Q: A glutamate on one of the target's helices faces a lysine of the nanobody designed against it. The target is the allergen Tha p 1-like from Coliadinae.

Target sequence: MKTLVFLCALIGAAMAEELEYYKTPSEHIDIPAVVEDPKKLQELMDCFLDRQPCSKVHANFLALIPETIKTACAKCNSAQKQSANIFLTGLRNKMPRDYDDFVKKFDPEGKYMDTLFENIKGF

Starting nanobody: DVQLVESGGGLVQAGGSLRVSCAASGRTSSIKAMGWFRQAPGKEREFVAAIFMDGSFTYYADSVKGRFTISRDSAKNTVYLQMNSLKPEDTAVYYCAALVTLNVLDFDERESYNYWGQGTQVTVSS

Predicted complex (target, then binder):
């Protein structure tokens, strides 16, 4: 009985690679609320597009964006995929020019956004 | 297997400027961000500035905004901290840090960084 538990722990250590999702920061952003508030969404996009200094909360979110786009949200848990879907679709619908600038900044060669959308759809 | 070496610390008068450098070696392609922290005697190590190696952004502690500038030379795997308008309160050991895993969203927290330099002393006289 105890031997099986020990063997599982040993196998996990031997693999060395652990799938690790992004952790929730001590201060986090309420993405649905931001997308529904034009002023909050504008403040977030002013940070992302380098128009205004970022608050700590906005900077924490921004820090993950380049990797998230390039990996198609591979390190996102289900709640984070849902937040990404709400953010990207909401931004595109409500602020299409800022969405275009966002894509131009973070996916200038157009390589990643289609795969990202496929991986977060339905969340 | 990342090594960080700080240099450029020293003594400077209040209102003066100083530039500190951090050279990274080893597996530098794994570095996602580099940061500067500082520790004054009897205080906790505190965040100063961070720069992301993909050029996506920089971030500064409120106490240094407008006075300090973090920059990088990607060809040399070197990060700089230009410190202007220095105050006696800026006196500290300045530590360079490297983040190789974006598993923690609090990049201004010291536990987010995987590798650390030995530090360089900056002393600002009144």
């Amino acid at each position: 009985m105890k031997t099986l538990v020990f063997l599982c722990a040993l196998i996990g250590a031997a693999m060395a690679e652990e799938l690790e999702y992004y952790k929730t920061p001590s201060e986090h952003i309420d993405i649905p609320a931001v997308v529904e508030d034009p002023k909050k969404l504008q403040e977030l996009m002013d940070c992302f597009l380098d128009r205004q200094p970022c608050s700590k909360v906005h900077a924490n979110f921004l820090a993950l964006i380049p990797e998230t786009i390039k990996t198609a949200c591979a390190k996102c848990n289900s709640a984070q995929k849902q937040s990404a879907n709400i953010f990207l679709t909401g931004l595109r619908n409500k602020m299409p020019r800022d969405y275009d600038d966002f894509v131009k900044k973070f996916d200038p060669e157009g390589k990643y956004m289609d795969t990202l959308f496929e991986n977060i759809k339905g969340f | 297997d990342v090594q960080l070496v700080e240099s450029g610390g020293g003594l400077v008068q209040a209102g003066g400027s100083l530039r500190v450098s951090c050279a990274a070696s080893g597996r530098t392609s794994s570095i996602k961000a580099m940061g500067w922290f500082r520790q004054a005697p009897g205080k906790e190590r505190e965040f100063v500035a961070a720069i992301f190696m993909d050029g996506s952004f920089t971030y500064y502690a409120d106490s240094v905004k407008g006075r300090f500038t973090i920059s990088r030379d990607s060809a040399k795997n070197t990060v700089y901290l230009q410190m202007n308008s220095l105050k006696p309160e800026d006196t500290a050991v300045y530590y360079c840090a490297a983040l190789v895993t974006l598993n923690v969203l609090d990049f201004d927290e010291r536990e987010s960084y995987n590798y650390w330099g030995q530090g360089t002393q900056v002393t600002v006289s009144s």

How are mutations judged?

A: Structures and outcomes alike are computed, not measured: effects on binding come from modelling each complex and scoring its interface. Numbering is sequential along each chain, with no antibody scheme.

Q: What does F107Q in CDR3 do?

A: It is predicted to be deleterious and is dropped. F107 rests against the target's helical A59, N60 and A63, whereas the glutamine variant cannot be placed reliably. That patch probably prefers a nonpolar ring.

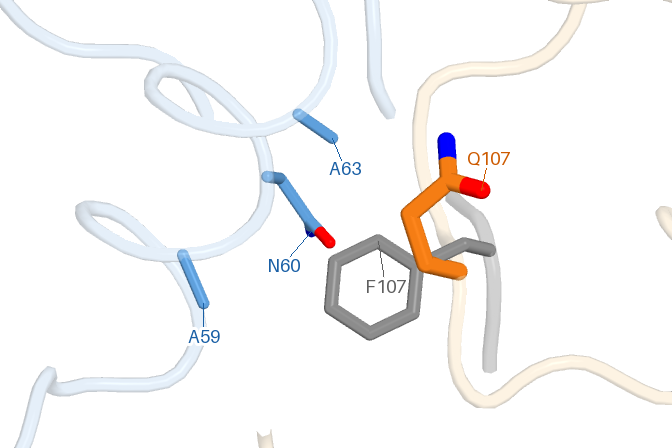
F107Q by target A59, N60 and A63, with the old side chain gray, the new orange and target residues blue. Here and below, any dashes link polar atoms that lie close in one sampled model; the text counts only contacts that most of the models share.

Q: And I31T, D54E, N103L and L105V together?

A: That design is predicted to bind more tightly and becomes the best design so far. In CDR2, D54 only grazes target P66, while E54 packs there and forms a salt bridge with target K70. In CDR3, L103 keeps the backbone hydrogen bond to target K23 and adds packing on E20. V105 trades target P25 for a backbone hydrogen bond to N60. Binder L102 loses its bond to target K75, and CDR1 position 31 has no stable contact either way. This step alone cannot assign credit.

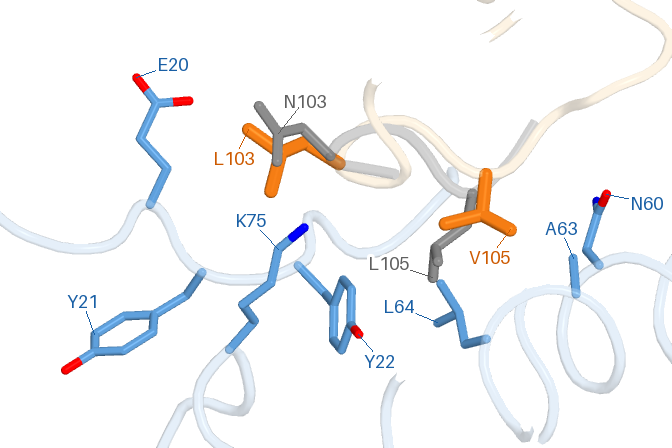
N103L and L105V near target E20, Y21, N60 and L64.

Q: What about F57S in CDR2?

A: It is inferior by the score. F57 covers target L62 and A63; serine probably offers too little hydrophobic surface, and the pose becomes uncertain.

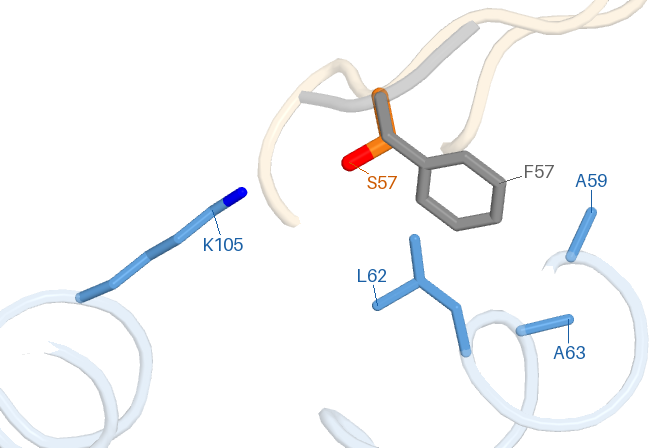
F57S, laid onto the earlier pose, near target A59, L62 and A63.

Q: And the reversal E54D?

A: It is predicted to bind more weakly, so E54 stays. No dependable pose emerges, but glutamate's extra methylene plausibly helps it reach target P66 and K70.

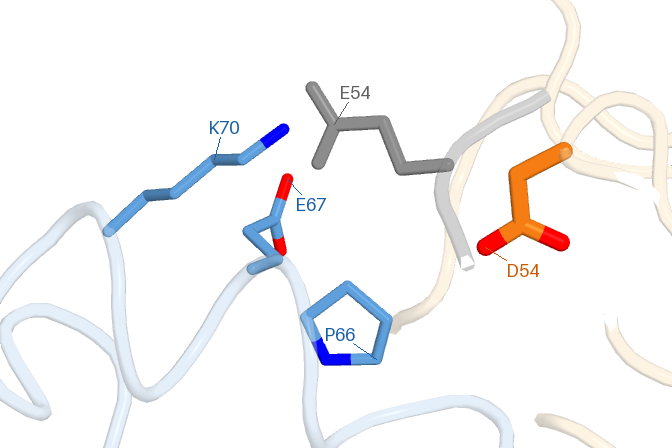
E54D beside target P66, E67 and K70.

Q: How does M34I in CDR1 fare?

A: It is far superior by the score and is carried forward. Neither residue steadily touches the target. Binder L103 gains target Y21 but loses its backbone bond to K23; binder D106 loses its bond to target N60, and binder D108 its packing on target K56. These shifts do not explain the gain, which may come indirectly from packing within the nanobody.

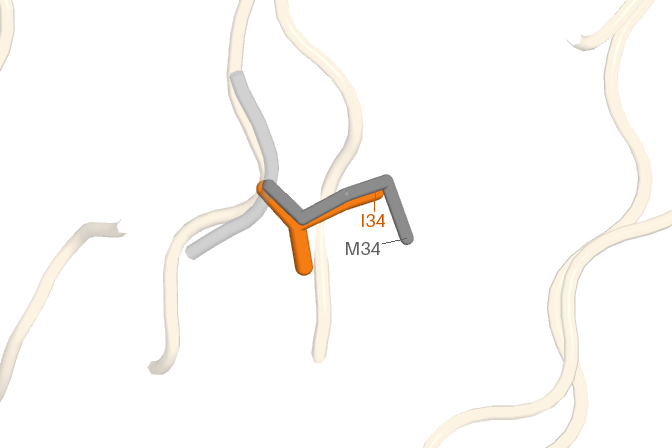
M34I, with no target residue close enough to draw.

Q: What happens with E54D, Y59Q, L102M and D106Y?

A: The set is predicted to be strongly deleterious. Beforehand, E54 pairs with target K70, Y59 lies on target K56 and A59, L102 meets target L64 and E67, and D106 hydrogen-bonds to target S26. Afterwards the placement is unreliable, and only E54D has been tested alone.

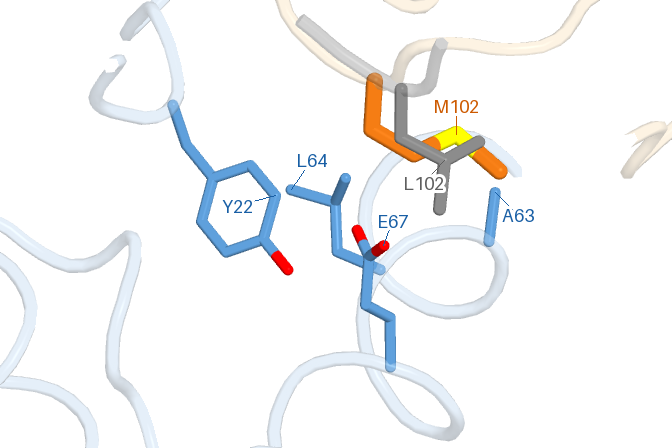
L102M near target Y22, L64 and E67.

Q: And L103Y?

A: Predicted binding is much weaker. Leucine fits against the target loop at E20, Y21 and Y22. Tyrosine exchanges that packing for the backbone bond to target K23, and although neighbouring binder residues gain contacts, its ring seems to fit poorly.

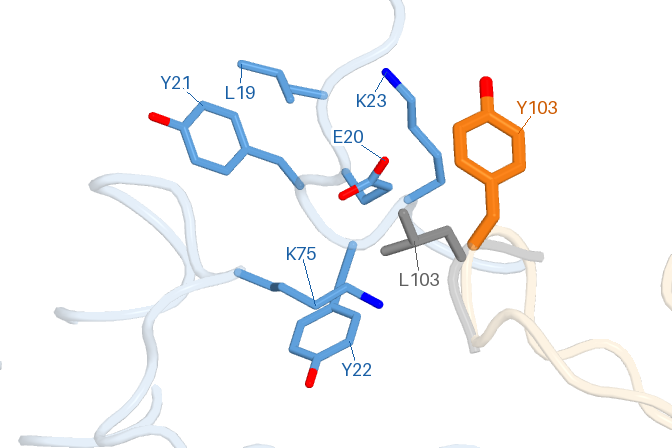
L103Y beside target E20, Y21, Y22 and K23.

Q: What does S56G in CDR2 do?

A: It is predicted to be beneficial and joins the best design so far. Neither residue holds a target contact, but binder F107 picks up target A63. Glycine may let the loop settle differently, though the contacts cannot establish that.

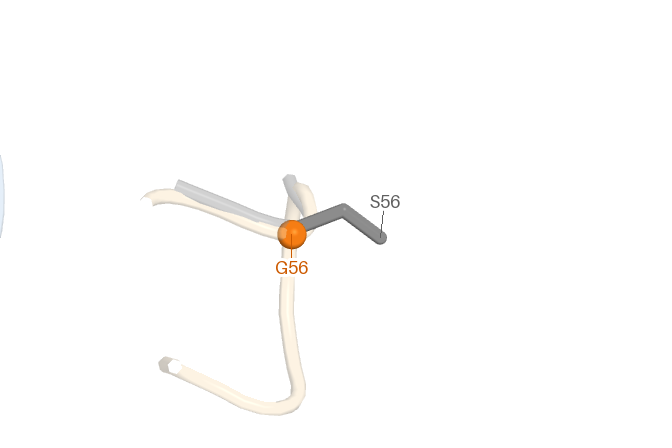
S56G, with no target residue within drawing range.

Q: How about D106N in CDR3?

A: This step is far inferior by the score. D106 hydrogen-bonds to target S26, including its backbone, while asparagine merely brushes target P25 and N60. Packing by binder V105 and F107 also shifts. A carboxylate, accepting hydrogen bonds at both oxygens, probably suits this loop better than an amide.

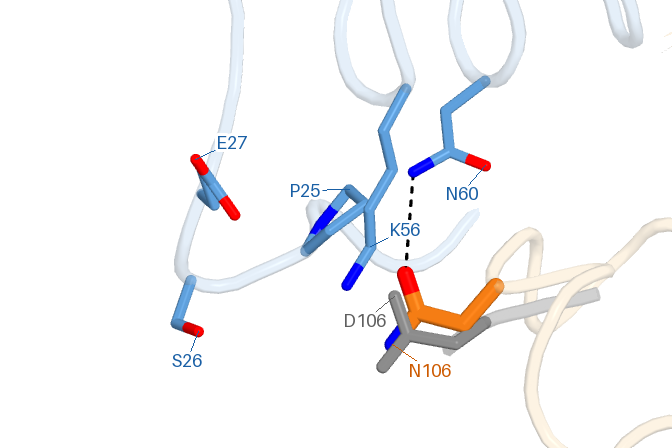
D106N near target P25, S26 and N60.

Q: And K32D, F57W, Y59W and D106L?

A: Together they are predicted to bind far more weakly, with no trustworthy pose. K32 had a salt bridge to target E67, F57 and Y59 lay around target A59, and D106 bonded to target S26. Repulsion, crowding and lost hydrogen bonds could each contribute.

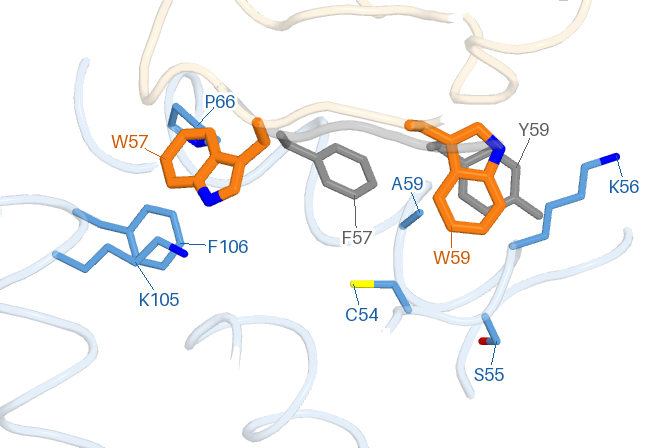
F57W and Y59W near target C54, K56 and A59.

Q: What of Y59H, L102N, D106S and D108P?

A: The predicted effect is strongly deleterious. These replace residues that pack on target A59 and L64, bond to S26 and pair with K56. The new arrangement is uncertain, so no single mutation takes the blame.

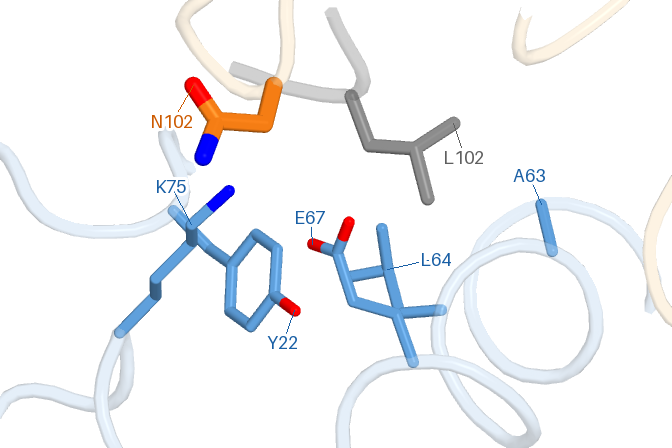
L102N, laid onto the earlier pose, near target L64 and E67.

Q: And K32E alone, in CDR1?

A: It is predicted to bind much more weakly. The salt bridge with target E67 gives way to neighbouring negative charges, which presumably repel.

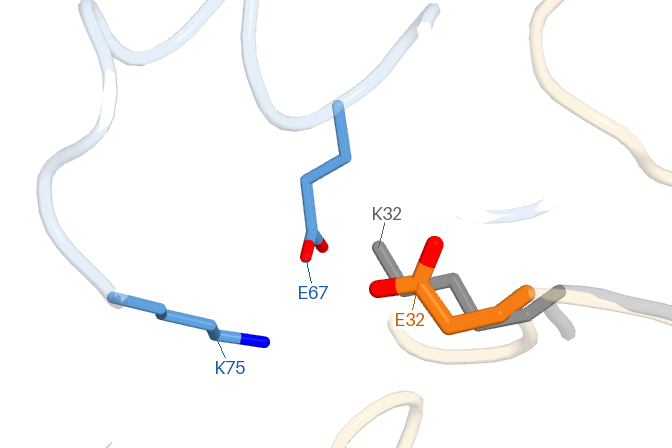
K32E by target E67 and K75.

Q: How do K32I, L102K, D106N and F107Y fare?

A: By the score, they are far inferior. The original residues engage target E67, L64, S26 and the patch around A63; the variant has no settled pose. D106N is already unfavorable alone, and the others' shares are unknown.

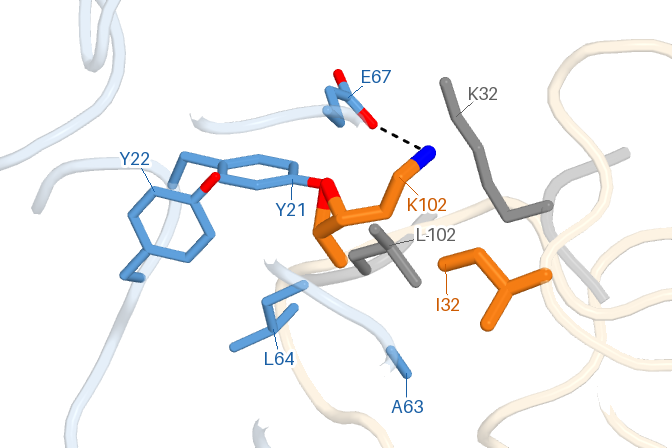
L102K and K32I near target Y22, L64 and E67.

Q: What does L103M do?

A: It is predicted to be strongly deleterious. Methionine keeps target E20 and Y21, swaps Y22 for K75, and restores the backbone bond to K23. Binder L102 also loses target L64, and binder F57 loses target C54. As with tyrosine, leucine's particular fit appears to matter more than that bond.

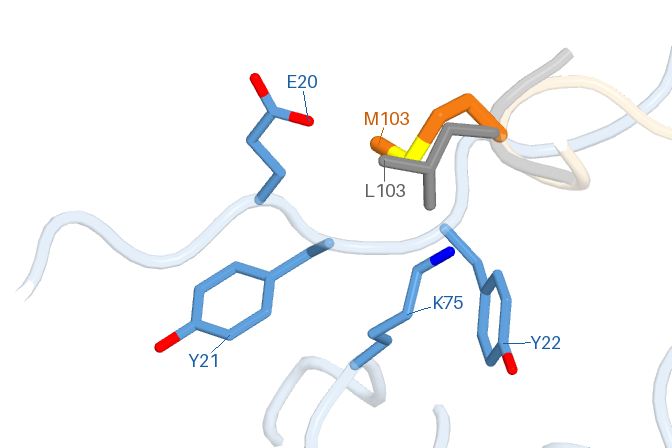
L103M among target E20, Y21, Y22 and K75.

Q: And E54Q, Y59L, F107V and D108E?

A: That design is predicted to bind much more weakly. Beforehand, binder E54 and D108 form salt bridges with target K70 and K56, while binder Y59 and F107 pack around target A59. The variant's placement is uncertain. A lost charge, two missing rings and a longer acid could each contribute, but this step cannot separate them.

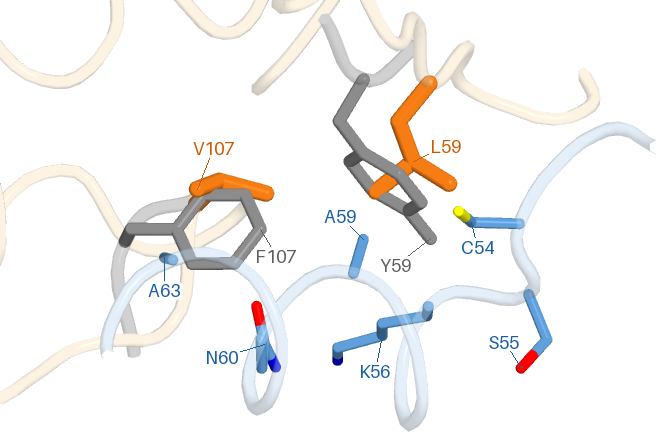
Y59L and F107V near target K56, A59, N60 and A63.

Q: Which design is best overall?

A: The one carrying I31T, M34I, D54E, S56G, N103L and L105V. It is predicted to bind far more tightly than the start, with a confidently modelled interface.

Final nanobody: DVQLVESGGGLVQAGGSLRVSCAASGRTSSTKAIGWFRQAPGKEREFVAAIFMEGGFTYYADSVKGRFTISRDSAKNTVYLQMNSLKPEDTAVYYCAALVTLLVVDFDERESYNYWGQGTQVTVSS

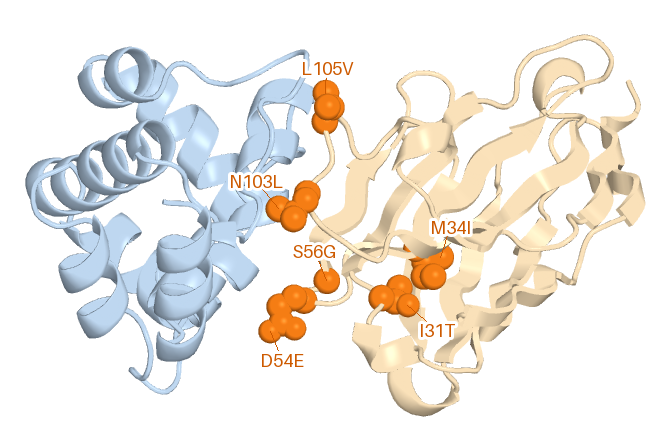
The final complex, with the target pale blue, the binder pale orange and changed side chains as orange spheres.

Q: What does this target want from a binder?

A: The predictions favor hydrophobic packing bordered by matched charges. Binder aromatics F52, F57, Y59 and F107 cover the target helix around A59 and A63. Binder L102 sits on target L64 and E67, L103 on target E20 to Y22, and V105 on target K23 and P25. Binder K32, E54 and D108 pair with target E67, K70 and K56 respectively, while binder D106 hydrogen-bonds to target S26. Binder I34 and G56 are favored without steady contact.

The predictions argue against an acid at binder position 32, a shorter acid at 54, small or polar replacements such as F57S and F107Q, an amide at 106, and tyrosine or methionine in place of L103. Binder positions 59, 102, 105 and 108 change only in groups, and 52 never, so their preferences are less certain.